Client: The surface this nanobody covers takes in a strand and a neighbouring helix of its target, a DUF2188 domain-containing protein from Actinomycetes.

The target sequence, possibly a single domain, is: MEGDVETLYENQLWKNRVEGHQRAANTAKSRAEAVKTGRHMAKARRSVHTVRAEDGTVASRDDYRTSRRGVPLPLE

The starting nanobody is: QVQLVESGGGLVQAGGSLRLSCAASGRGASSYSMGWFRQAQGKEREFVATIGAISGRTYYTNSVKGRFTISRDDATNTVYLQMNSLKPEDTAIYYCAALPLFAGVYLDPELSVAYWGQGTQVTVSS

Structure prediction before any mutation:
């Protein structure tokens, strides 16, 4: 969905990408830093935050569309 | 949870100065890096300046370097943008923004914002 946030590992960096934008919004060497930043972005956008593992599989999804506390969503 | 309120906008002649203020309130407001963005009519919102929450380190977009100064008053939790030598091209709605503390690189600071203010209009006449 446009505005959804994805935290992923690519080219030896953790990145946050926003659906509807081609370039990553930010990068970090630390997964924890990238995940924290992506969560804040999804909360601000009232969107879904998906975190992928290094292998590309979905590790978590959290829904911030209705509140900043969020609701976990099923993987895939 | 963080609220940002901008003020200080208005009409000014080219070459003039304005100072924008952004009062931050709410739990944890002092822990965010703060910044200013602007949006001219018909254009995308663009980064102007940031100041770090702890380090106080500042960053500016190239078009405002040497003319704009961002600063922070920790006692009042207020961030300022002093805008000197204003040009008609600086006409825009100016937004205060809070960015999460981040040990990485913002490739697109706007997409990285956690909280936005409502904006204040700055109009620079020729």
């Amino acid at each position: 969905m446009e505005g959804d946030v994805e935290t992923l590992y690519e080219n030896q960096l953790w990145k946050n990408r926003v659906e509807g934008h081609q370039r990553a919004a930010n990068t970090a060497k630390s997964r924890a830093e990238a995940v924290k930043t992506g969560r804040h972005m999804a909360k601000a956008r009232r969107s879904v935050h998906t975190v992928r593992a290094e292998d590309g599989t979905v590790a978590s999804r959290d829904d911030y569309r209705t509140s900043r506390r969020g609701v976990p969503l099923p993987l895939e | 949870q963080v609220q940002l309120v901008e003020s200080g906008g208005g009409l000014v002649q080219a070459g003039g100065s304005l100072r924008l203020s952004c009062a931050a309130s709410g739990r944890g407001a002092s822990s965010y890096s703060m910044g200013w963005f602007r949006q001219a009519q018909g254009k995308e919102r663009e980064f102007v300046a940031t100041i770090g929450a702890i380090s106080g380190r500042t960053y500016y977009t190239n078009s405002v370097k040497g003319r704009f100064t961002i600063s922070r008053d920790d006692a009042t939790n207020t961030v300022y943008l002093q805008m000197n030598s204003l040009k008609p091209e600086d006409t825009a709605i100016y937004y205060c923004a809070a960015l999460p503390l981040f040990a990485g690189v913002y490739l697109d600071p706007e997409l990285s914002v956690a909280y936005w203010g409502q904006g204040t209009q700055v109009t620079v006449s020729s």

How do they meet?

Consultant: Mostly through the binder's CDR3, which forms backbone hydrogen bonds with the target's A25 and T27 and reaches E33, K36, T37 and H40 on the helix. Numbering is sequential along each chain and follows no antibody scheme. Every structure and binding outcome here is a prediction, with no measurement behind it.

Client: Each round mutates the binder, working from the best design so far. Round one is G104S, at a CDR3 glycine that only grazes the target's T27 and A28.

Consultant: Predicted affinity falls sharply, and the binder has no reliable placement. Glycine allows unusual backbone angles, which this version of the loop may need, though its slight contacts offer no explanation.

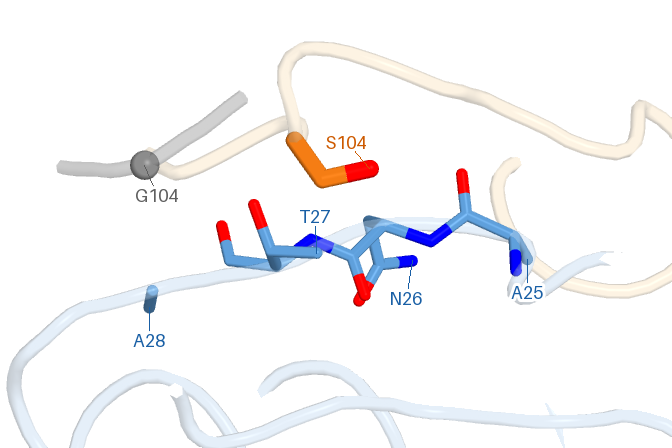
G104S overlaid on the earlier pose near target A25 to A28, with the old side chain gray, the new one orange and target residues blue. Here and below, any dashes link polar atoms that lie close in one sampled model; the description keeps to bonds found in a majority of the models.

Client: What about S112E/A114P? In CDR3, S112 hydrogen-bonds to the target's N26, and A114 rests against its H40.

Consultant: The pair brings a steep fall in predicted affinity and an uncertain pose. Glutamate may be too long for the serine's bond, and proline restricts the backbone, but either could be responsible.

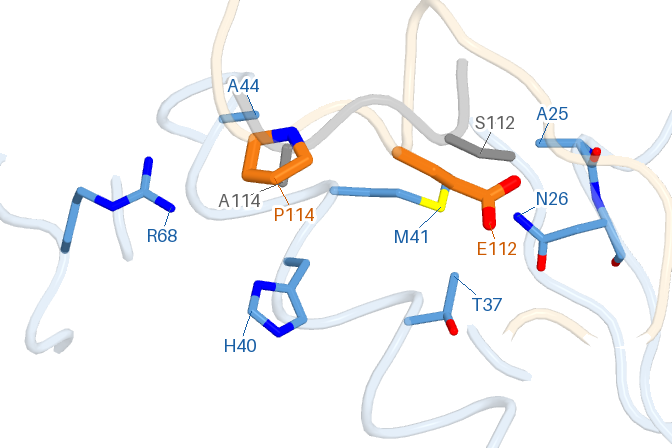
S112E/A114P overlaid on the earlier pose, with target residues including N26 and H40.

Client: Next is L107T/L111R. L107 lies against the target's A24 and T27 and bonds backbone to backbone with A25, while L111 contacts its V18, H21 and A25.

Consultant: Predicted affinity falls a long way, leaving no dependable complex. Both CDR3 leucines become more polar, which plausibly costs hydrophobic packing, although their effects cannot be separated.

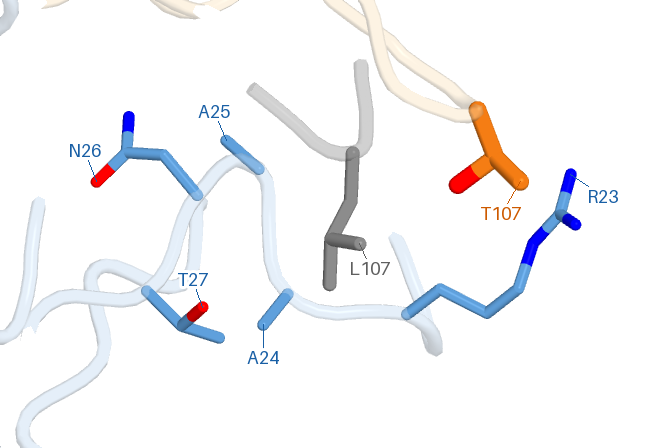
L107T overlaid on the earlier pose beside target R23 to T27.

Client: And V105Q? That CDR3 valine shares a backbone hydrogen bond with the target's T27.

Consultant: Predicted affinity falls, and the placement becomes doubtful. Glutamine can make the same backbone bond, so the contacts do not account for this. The starting design stays.

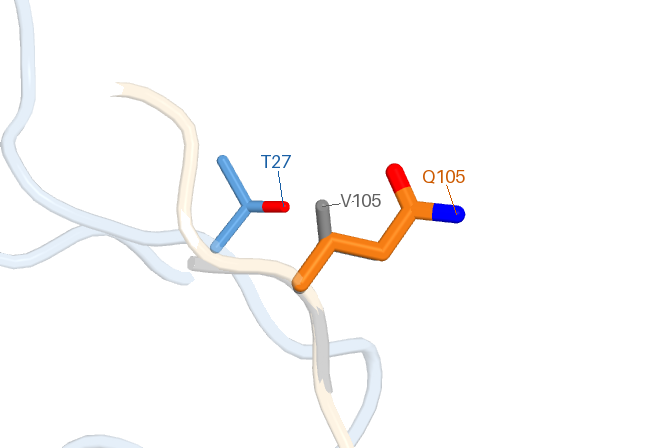
V105Q beside target T27.

Client: Y32W/L111Y changes the CDR1 tyrosine on the target's H40 and the leucine on its V18, H21 and A25.

Consultant: There is a large fall in predicted affinity, with no convincing pose. Both side chains grow, so crowding at either site is possible.

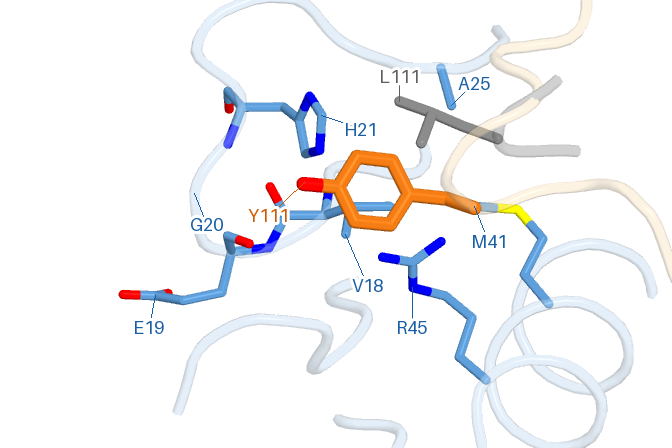
L111Y overlaid on the earlier pose, with target residues including V18, H21 and A25.

Client: What does G104F do, at the glycine skimming the target's T27 and A28?

Consultant: It makes predicted affinity fall steeply, and the binding position is unresolved. A large ring may not fit where the loop runs so close to the target.

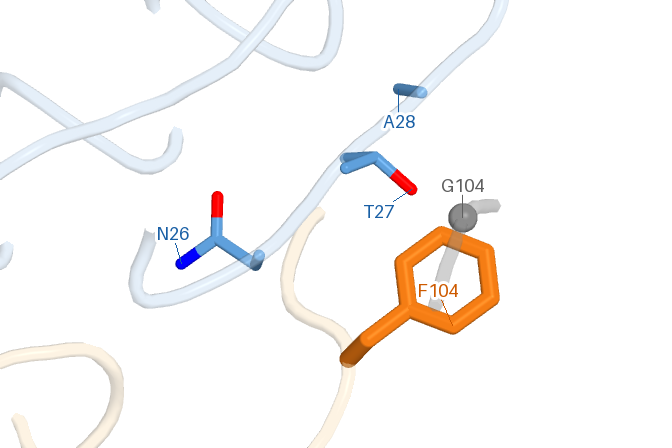
G104F overlaid on the earlier pose beside target N26, T27 and A28.

Client: G104S/L107K combines a mutation at that glycine with one at the leucine covering the target's A24 and T27.

Consultant: Predicted affinity falls heavily, and no trustworthy pose emerges. G104S already does that alone on this background, so we learn little about the lysine.

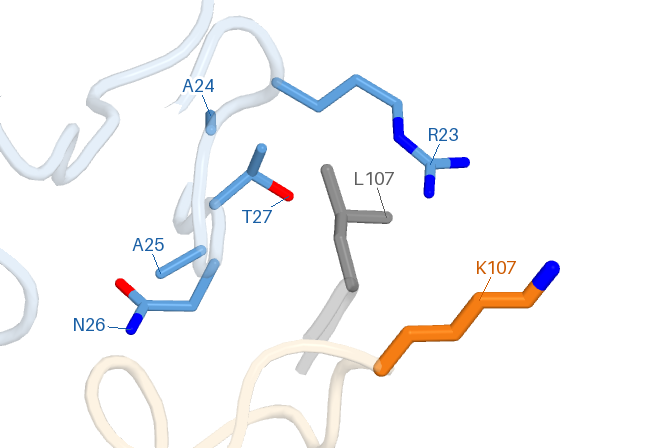
L107K overlaid on the earlier pose beside target R23 to T27.

Client: How about L107F alone, at the same contact with the target's A24, A25 and T27?

Consultant: The fall in predicted affinity is large, and the complex is uncertain. Phenylalanine is still hydrophobic, which suggests that shape matters here: a broad, rigid ring may disturb the backbone pairing with the target's A25.

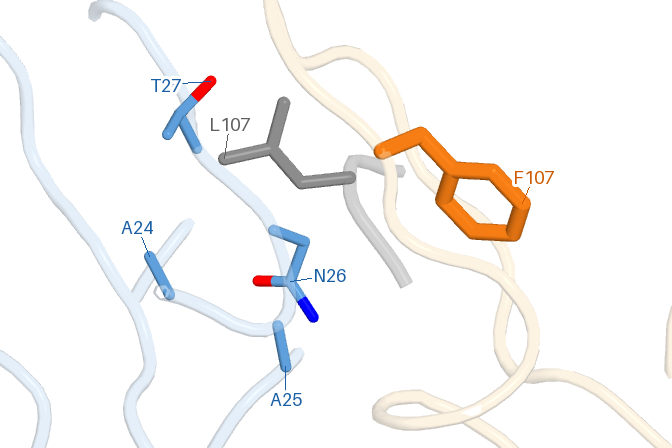
L107F beside target A24 to T27.

Client: P100T/S112F replaces the CDR3 proline against the target's T37 and H40, and the serine bonded to its N26.

Consultant: Predicted affinity falls far below the start, without a credible placement. The loop gives up both a rigid residue and the serine's hydroxyl, and either loss might matter.

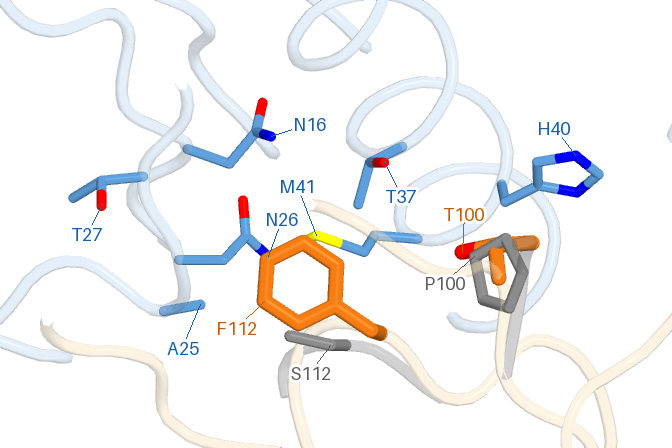
P100T/S112F overlaid on the earlier pose, with target residues including N26, T37 and H40.

Client: Then comes A103P/L107S. A103 touches the target's E33 and bonds to it through its own backbone, and L107 covers the target's A24 and T27.

Consultant: Together they make predicted affinity fall sharply, and the pose is unreliable. Proline has no backbone NH to donate, and serine offers little nonpolar surface. Both are plausible causes.

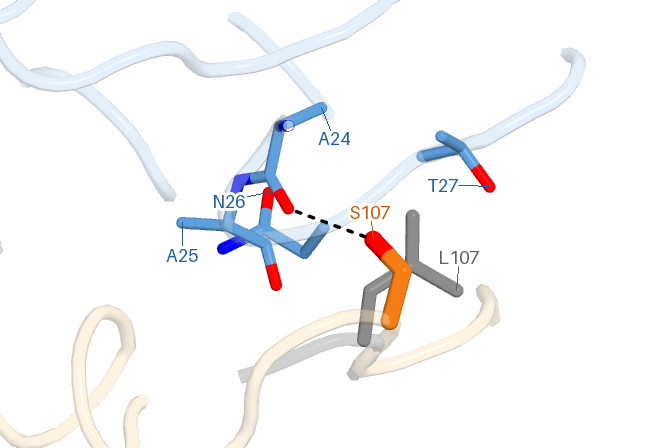
L107S beside target A24 to T27.

Client: What happens with L111F, where leucine meets the target's V18, H21 and A25?

Consultant: Predicted affinity falls greatly, with no settled pose. This mutation stands alone, and it suggests that the patch suits leucine's branched shape better than a flat ring.

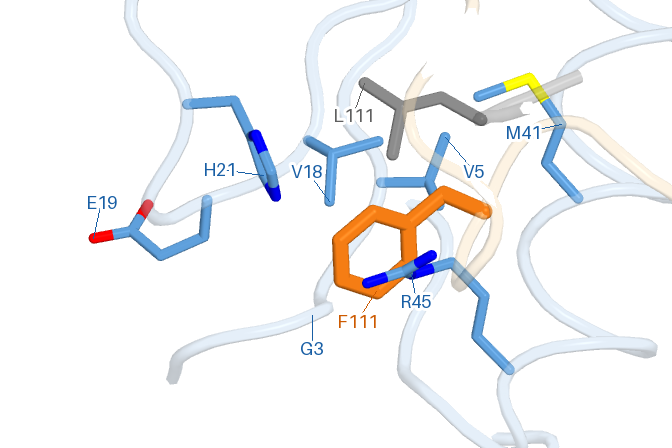
L111F overlaid on the earlier pose, with target residues including V18, H21 and R45.

Client: Round twelve is A114L, at the alanine resting against the target's H40.

Consultant: Predicted affinity rises, making this the best design so far. L114 keeps H40 and also reaches the target's M41 and A44, probably covering nonpolar helix surface that alanine is too short for. The backbone of binder L111 gains a hydrogen bond to target R45.

Some contacts go: binder P100 leaves target H40, binder F102 leaves E33, and the backbone of binder L101 loses its bond to K36. The loop seems to shift as it takes in the leucine.

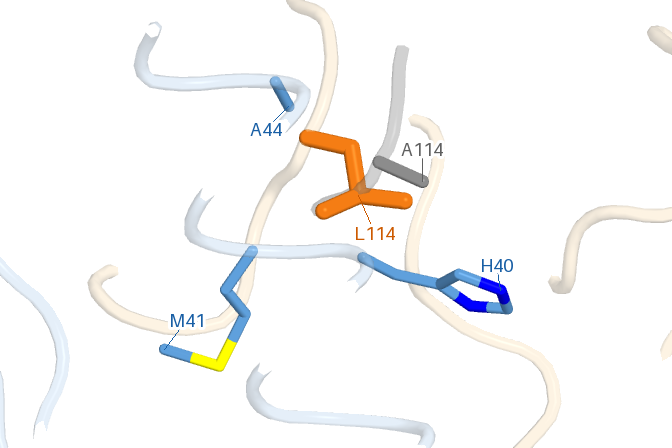
A114L with target H40, M41 and A44.

Client: With A114L carried forward, what does V105Q do? The valine still has its backbone bond to the target's T27.

Consultant: This time predicted affinity rises, and Q105 joins the best design so far. It keeps that bond and adds no contact, while the backbone of binder A103 loses its bond to target E33. The contacts do not explain the gain. Given round four, the effect appears to depend on the rest of the loop.

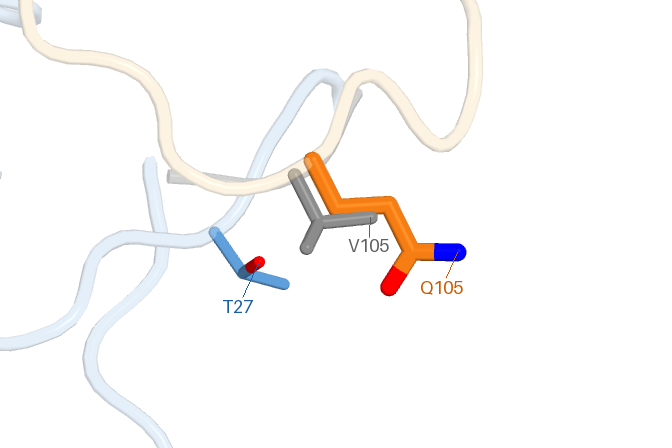
V105Q beside target T27.

Client: Next is L111K. The leucine touches the target's V18, H21 and A25, and its backbone now bonds to R45.

Consultant: A large fall in predicted affinity follows, and the placement is unclear. Lysine brings positive charge to a partly nonpolar patch near the target's R45. Arginine, tyrosine and phenylalanine also appear in variants that fare badly, so the site probably favors leucine's combination of shape and hydrophobicity.

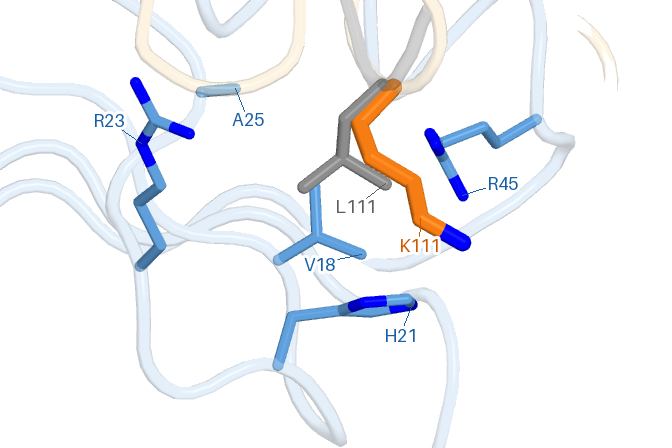
L111K overlaid on the earlier pose near target V18, H21, R23, A25 and R45.

Client: And G104R, at the glycine in light contact with the target's T27 and A28?

Consultant: Predicted affinity falls steeply, with no pose to rely on. Like phenylalanine, arginine may simply be too big for this position.

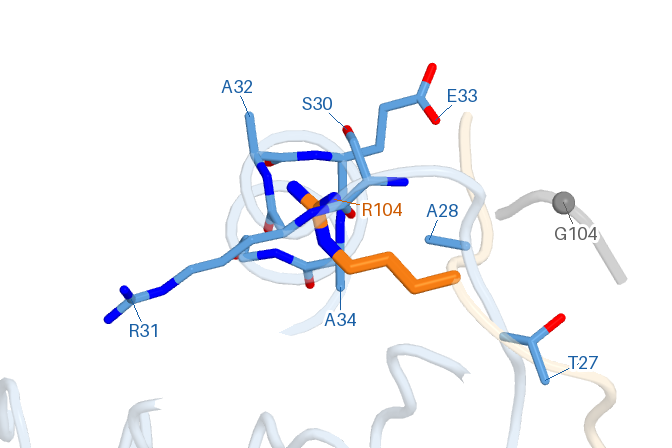
G104R overlaid on the earlier pose, with target residues including T27, A28 and E33.

Client: F102W/G104S changes that glycine and the CDR3 phenylalanine, which at this stage is again modelled against the target's E33.

Consultant: The result is a rise in predicted affinity, and both mutations enter the best design so far. W102 lies against the target's E33 and K36, where its larger ring can cover the carbon portions of long side chains. S104 hydrogen-bonds to the backbone and side chain of target T27, and nestles against A28 and K29.

A small polar residue seems to fit here once the loop around it is suitable. G104S on the starting design goes the other way, so the difference could come from W102, Q105 or L114. Neither new mutation can be credited alone.

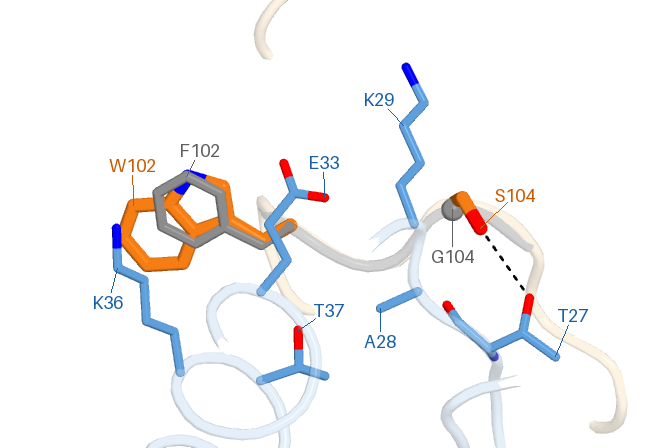
F102W/G104S with target T27, A28, K29, E33, K36 and T37.

Client: What about A29F, at a CDR1 alanine with no lasting target contact?

Consultant: Predicted affinity falls sharply, and the pose is no longer dependable. No lost contact explains it, though the ring might reshape CDR1.

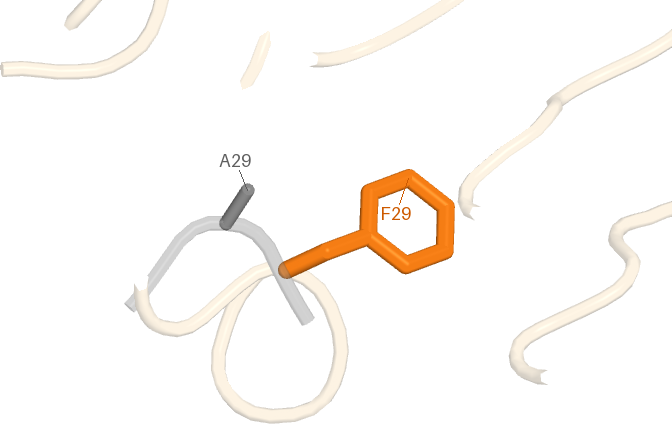
A29F overlaid on the earlier pose, with no target residue near enough to draw.

Client: S33D/L107V pairs a CDR1 serine that makes no steady contact with the leucine on the target's A24, A25 and T27.

Consultant: Predicted affinity holds about level, so neither is carried forward. Binder D33 also stays clear of the target. V107 keeps the A24 contact and the A25 backbone bond, trades T27 for N26, and adds a backbone bond to target R23. A smaller aliphatic side chain seems tolerable here, at least alongside S33D.

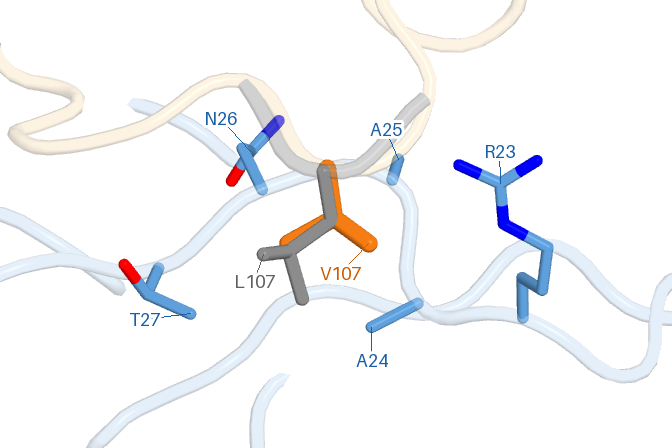
L107V beside target R23 to T27.

Client: And V113A? That CDR3 valine has no persistent contact with the target.

Consultant: It produces a large fall in predicted affinity and an unresolved pose. The contacts give no reason, but the valine may support the loop between binder S112 and L114, which both touch the target.

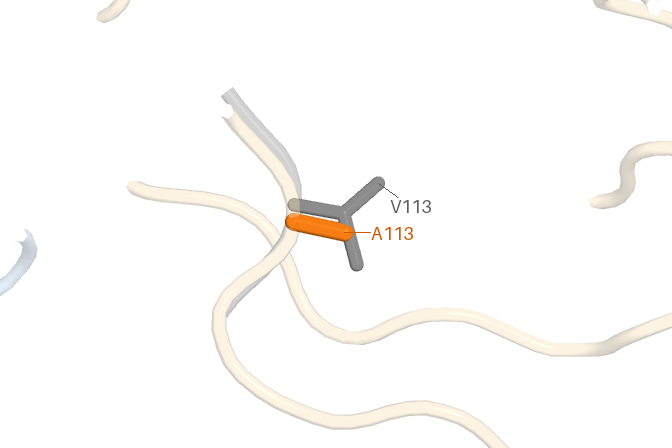
V113A overlaid on the earlier pose, with no target residue near enough to draw.

Client: Which design is best overall?

Consultant: The one from round sixteen, carrying F102W/G104S/V105Q/A114L. Its predicted affinity is far above the start, although the modelled interface is only moderately certain.

Its sequence is: QVQLVESGGGLVQAGGSLRLSCAASGRGASSYSMGWFRQAQGKEREFVATIGAISGRTYYTNSVKGRFTISRDDATNTVYLQMNSLKPEDTAIYYCAALPLWASQYLDPELSVLYWGQGTQVTVSS

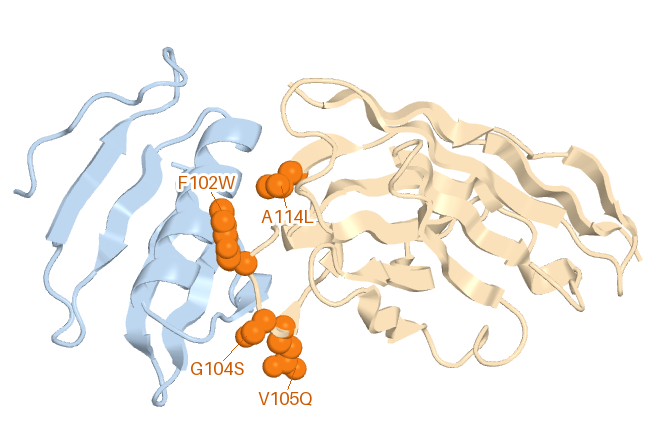
The whole final complex, with the target pale blue, the binder pale orange and side chains that differ from the start as orange spheres.

Client: So what does this target want from a binder?

Consultant: The predictions favor a CDR3 that pairs with the target's strand while covering its helix. On the strand, binder S104 and Q105 make backbone bonds to T27, L107 and D108 do so to A25, and the small, polar S112 bonds to N26. Binder position 107 suits a modest aliphatic side chain, and 111 suits leucine against the target's H21 and A25.

On the helix, they favor leucine at binder 114, spanning the target's H40, M41 and A44. Binder Y32 also meets H40, and P100 meets T37. Tryptophan at 102, against the target's E33 and K36, is favored together with serine at 104, and that serine and the glutamine at 105 appear to depend on the surrounding loop.

The predictions argue against bulky residues at binder 104, phenylalanine at 107, and rings or positive charges at 111. They also favor keeping binder A29 and V113, even though neither makes steady contact with the target.